The target is UPF0235 protein CMH81_03230 from Nitrospirales.

Target sequence: MGRPLVATSQNSTIVTVRVLPRSSHDKICGVVDGIIRLRVSAPPVDGKANARCITLLSKELGIPVSAVQIMRGERSRVKLLRIQGMSEHEIFTKLE

Starting minibinder sequence: SKAEHLRELREKGEALLAKAKESDDEEQNLIELADIMIEADGVEDPALKALLIRIKKAIREMAQ

The two are predicted to dock like this:
Amino acid sequence: MGRPLVATSQNSTIVTVRVLPRSSHDKICGVVDGIIRLRVSAPPVDGKANARCITLLSKELGIPVSAVQIMRGERSRVKLLRIQGMSEHEIFTKLE
Amino acid sequence: SKAEHLRELREKGEALLAKAKESDDEEQNLIELADIMIEADGVEDPALKALLIRIKKAIREMAQ
């Protein structure tokens, strides 16, 4: 049990998302200064925008929606998310 | 006052940046720095904008 690699670490990555002004189409706009920029077809500060951000990232990264969790900024254009099962490098490479 | 609030927010952000350099709790550091970004969203203050650039850079470095 507990073979140390010092501890079995969870492969979970924290990322920052900036929700840009609303558009008619959900899309990833790239990564700038380590921040994921995206647009969703809901007001950025709306709870519906949160669900759309989660769905969009799930689709673009190829992971289940349950692997994407908003930790902070539910009512903000700036959101802090936890992504399970991917490293930062993998995430940013796919969203470039 | 608005000026006092902005100064307090800026001072808090500076303190959190300094704390992040010394603390090994990266997740907590990210959360605290992100809270400054969330609170400052949309604020037009040059000193705060300069601080936010440094916060974004710190978050990126910690997230690697």

All structures and shifts in binding described here come from computation, not experiment.

Step 1. Binder A40 has no steady target contact, while K56 rests against target I35. Would A40T with K56N help or hurt the interaction?

Prediction: Help, and this becomes the working design. N56 hydrogen-bonds to target T16 and the backbone of D33 and G34, while T40 makes no steady contact. Binder L30 gains target L80 and binder A63 gains target I14, though a salt bridge to target R82 is lost. The new hydrogen bonds may explain the gain, but neither change is tested alone.

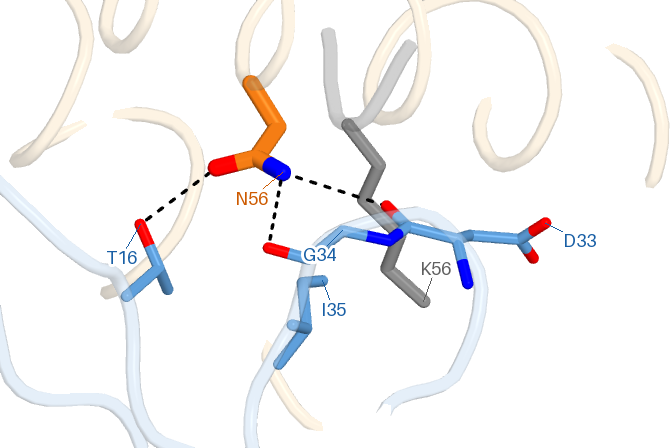
K56N, with the old side chain gray, the new one orange, and target T16, D33, G34 and I35 blue. Here and below, any dashes link polar atoms that lie close in one sampled model; the description keeps to bonds found in a majority of the models.

Step 2. Binder I31 touches target R72, and binder R60 forms a salt bridge with target E88. Should I31H with R60Y be considered a downgrade?

Prediction: Yes, a downgrade, so both are dropped. The binder cannot be placed reliably, leaving its contacts unknown. Losing either a hydrophobic side chain or a positive charge could be responsible.

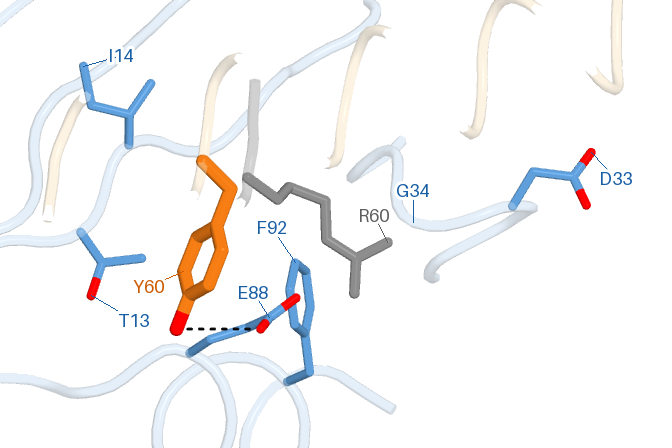
R60Y beside target I14, G34, E88 and F92.

Step 3. Binder I31 meets target R72, and binder A63 meets target I14. Is I31A with A63M worth pursuing?

Prediction: No, it is expected to bind worse. M63 keeps the I14 contact, but A31 hardly reaches R72. Alanine may be too short to cover the arginine's hydrocarbon stem, though methionine could share the blame.

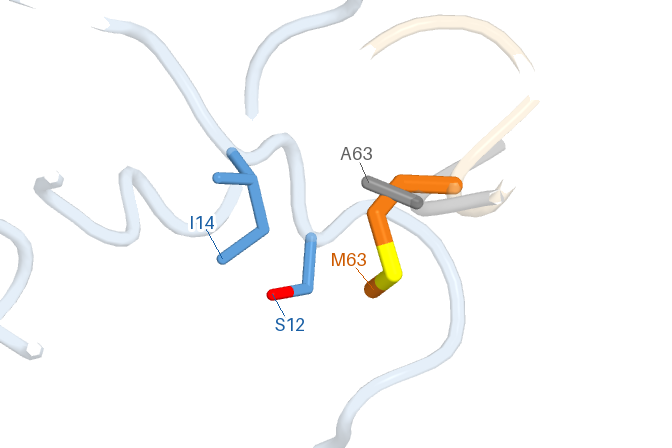
A63M beside target S12 and I14.

Step 4. Binder E8, in the first helix, has no lasting target contact. Would E8R help or hurt?

Prediction: Neither, really, and E8 stays. R8 finds no partner either, so the reversed charge is probably too distant to matter.

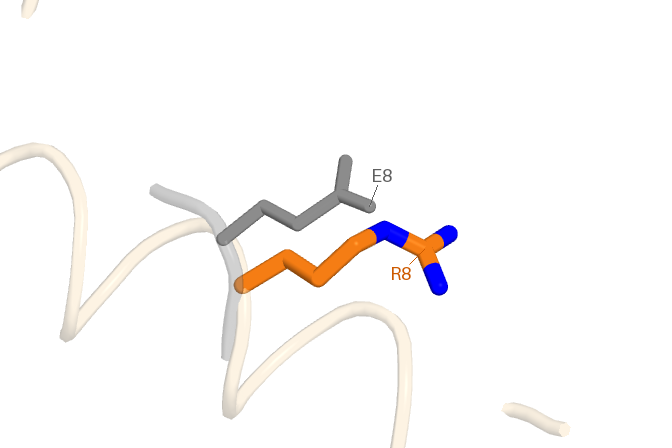
E8R, with no target residue close enough to draw.

Step 5. In the binder's second helix, I31 touches target R72, while M37 grazes target T16, I35 and V78. Is I31Y with M37F a downgrade from the working design?

Prediction: Yes, and neither is kept. Y31 lies against target M71, R72 and L80, and F37 against target T16, I35 and V78. These fuller contacts do not explain the loss, although rigid rings may fit awkwardly here.

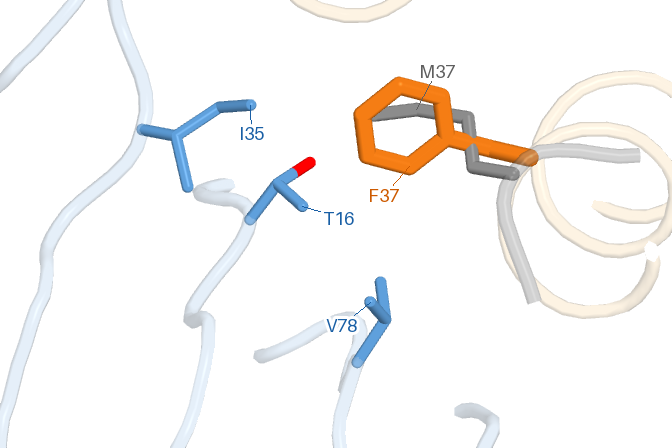
M37F beside target T16, I35 and V78.

Step 6. Binder L30 sits against target I14 and L80, and binder M37 skims target T16, I35 and V78. Is L30F with M37I worth pursuing?

Prediction: Not for binding, which is computed to be about unchanged, so the working design stands. F30 additionally reaches target L5, M71 and R72, while I37 makes only glancing contacts. Binder N56 loses its hydrogen bond to target G34, perhaps offsetting the extra packing.

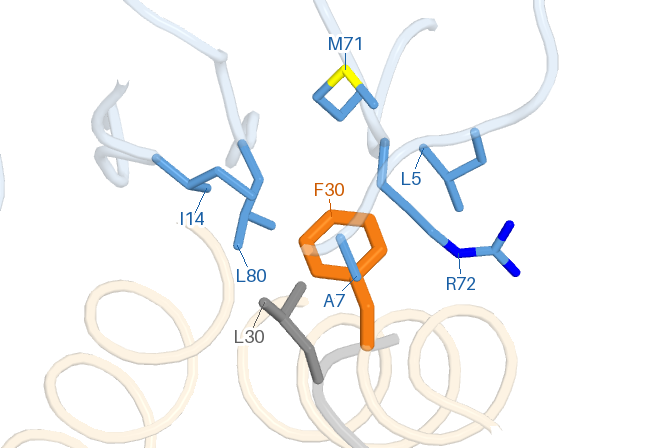
L30F among target L5, I14, M71, R72 and L80.

Step 7. Binder L30 contacts target I14 and L80. Would L30I help or hurt?

Prediction: Help, and it joins the working design. I30 keeps both partners, and binder R60 now also touches target G34. The contacts reveal little, but isoleucine branches nearer the backbone and may fit this hydrophobic patch more snugly.

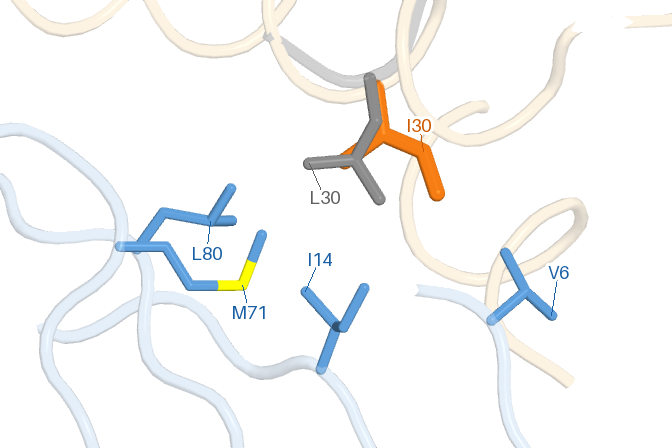
L30I among target V6, I14, M71 and L80.

Step 8. Binder I31 leans on target R72. Should I31L count as a downgrade?

Prediction: No, essentially a lateral move, and it is not adopted here. L31 keeps R72 and adds target L5, while binder I30 loses target L80. Leucine's similar size and hydrophobicity probably make it a fair substitute.

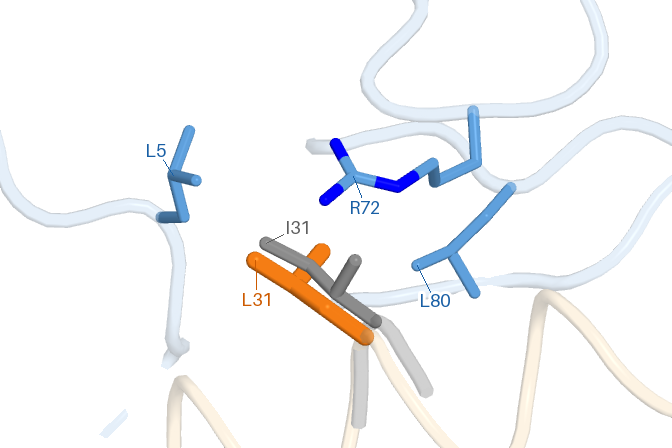
I31L beside target L5, R72 and L80.

Step 9. Binder R60, in the third helix, touches target G34 and pairs with target E88. Is R60A worth pursuing?

Prediction: No, modelled binding is worse, so R60 stays. A60 only brushes target I14 and E88, and binder N56 loses its contacts with target D33 and I35. Alanine cannot form the salt bridge, which likely also helps seat this helix.

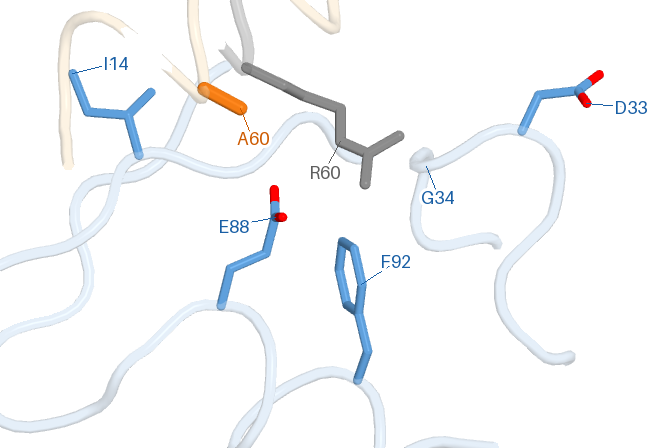
R60A near target I14, D33, G34 and E88.

Step 10. Binder Q28 has no steady partner, and I31 touches target R72. Binder N56 hydrogen-bonds to target T16 and the D33 backbone and touches target I35. Would Q28G, I31L and N56H together help or hurt?

Prediction: Help, and all three enter the working design. H56 keeps the T16 hydrogen bond while nestling against target G34 and I35. L31 touches target M71 and R72, and G28 has no steady contact. Since I31L alone is neutral, histidine's mix of hydrogen bonding and ring packing is a plausible cause, though G28 or the combination could matter.

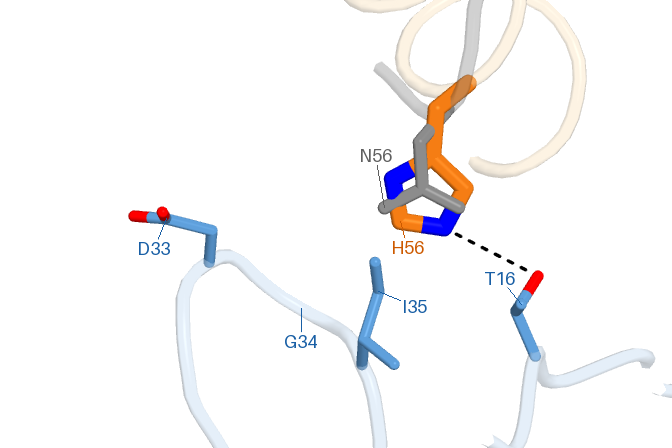
N56H beside target T16, D33, G34 and I35.

Step 11. Binder D41, in a loop, forms salt bridges with target R18 and R77. Binder R60 and Q64 hold target E88 by a salt bridge and a hydrogen bond, respectively. Is combining D41W, R60V and Q64R a downgrade?

Prediction: Yes, a large one, and it is discarded. W41 rests on target R18, I35 and V78 without salt bridges, and V60 scarcely reaches E88. R64 now pairs with E88, but apparently cannot make up for what is lost.

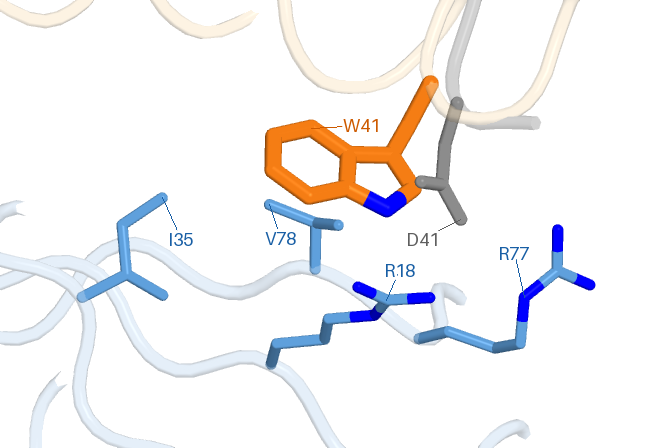
D41W among target R18, I35, R77 and V78.

Step 12. Binder R60 pairs with target E88, and binder A63 touches target I14. Is R60Q with A63L worth pursuing?

Prediction: No, it is expected to bind far worse, and no dependable arrangement of the complex emerges. Glutamine lacks arginine's charge, which fits the other losses at position 60, and leucine might add crowding.

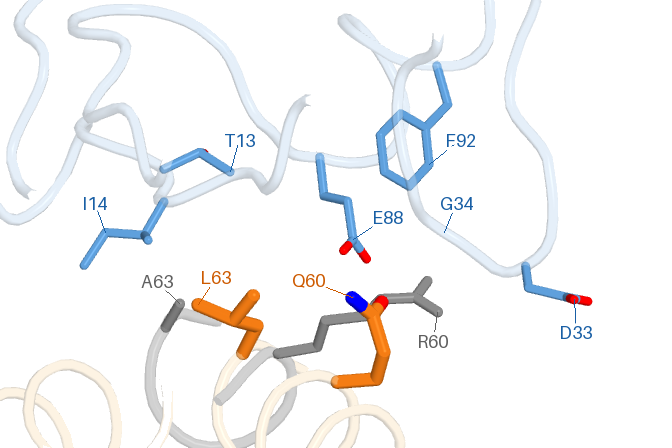
R60Q and A63L near target T13, I14, G34 and E88.

Step 13. Binder L31 contacts target M71 and R72, binder A34 touches target L80, and binder Q64 hydrogen-bonds to target E88. Would L31A, A34S and Q64L help or hurt?

Prediction: Hurt, badly, and none is kept. The binder's placement is too uncertain to read contacts from. A shorter side chain at 31, a hydroxyl facing hydrophobic L80 and the loss of the amide at 64 could each contribute.

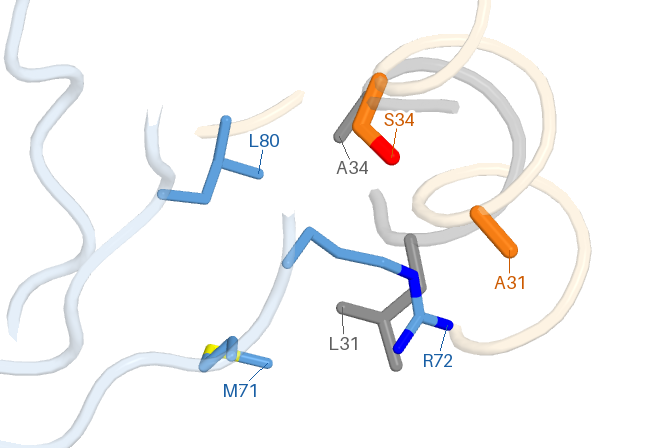
L31A and A34S near target M71, R72 and L80.

Step 14. Binder K12, in the first helix, makes no steady target contact. Should K12E be considered a downgrade?

Prediction: Yes, so K12 stays. E12 has no steady partner either, yet binder H56 loses its hydrogen bond to target T16. Direct contacts do not explain this, and an indirect effect of charge is only a guess.

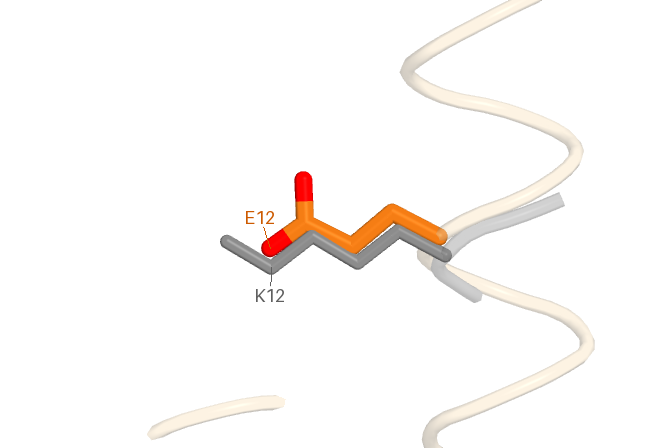
K12E, with no target residue close enough to draw.

Step 15. Binder L31 touches target M71 and R72, binder H56 engages target T16, G34 and I35, and binder A63 meets target I14. Are L31E, H56N and A63N together worth pursuing?

Prediction: No, computed binding is far worse. E31 touches R72 without a salt bridge and loses M71. N56 hydrogen-bonds to target T16, D33 and G34, and N63 to target E88 and the I14 backbone. These bonds may not repay the cost of stripping water from polar groups at formerly hydrophobic positions, though no single change can be blamed.

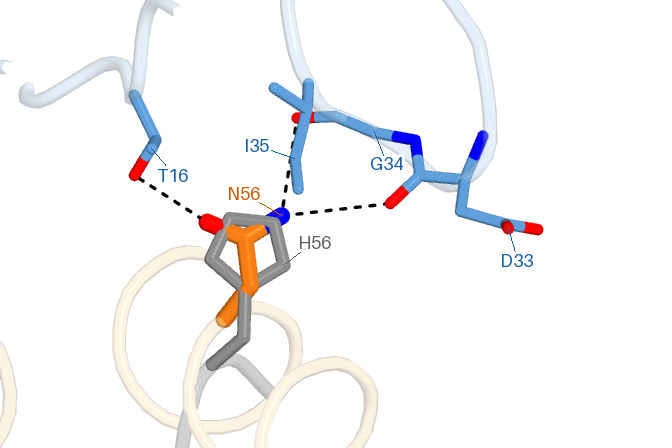
H56N beside target T16, D33, G34 and I35.

Step 16. Binder D41 pairs with target R18 and R77 and touches target V78. Would D41W alone help or hurt?

Prediction: Neither, really, and D41 stays. W41 lies against target I35 and V78, so hydrophobic contact seems to compensate for the lost salt bridges. This suggests that the large loss in step 11 involves R60V, Q64R or both.

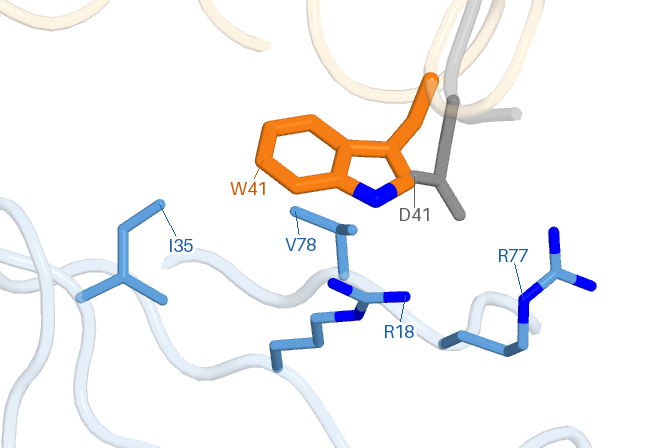
D41W beside target R18, I35, R77 and V78.

The best design comes from step 10. It carries Q28G, L30I, I31L, A40T and K56H, and is predicted to bind far better than the start.

Final sequence: SKAEHLRELREKGEALLAKAKESDDEEGNILELADIMIETDGVEDPALKALLIRIHKAIREMAQ

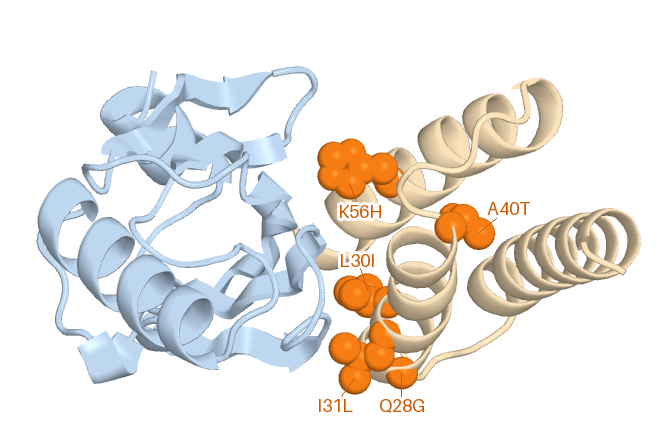
The final complex, with the target pale blue, the binder pale orange and side chains that differ from the start as orange spheres.

What does this target want from a binder? Along the binder's second helix, the predictions favor nonaromatic hydrophobic side chains: I30 against target I14, leucine or isoleucine at 31 against target R72, A34 against target L80, and M37 and I38 against target V78. Binder E27, D35 and D41 add salt bridges to target arginines, although the first two are untested and tryptophan does about as well at 41.

On the third helix, the predictions favor a side chain at 56 that hydrogen-bonds to target T16, histidine in the best design, and arginine at 60 facing target E88. Binder A63 and Q64 complete the interface at target I14 and E88. Replacing R60 is the clearest thing to avoid, since every variant without it fares worse. Small, polar or aromatic residues at 31 also look unfavorable, though they are tried only alongside other changes, and K12E hurts despite lying outside the interface. Extra contacts alone do not ensure better predicted binding.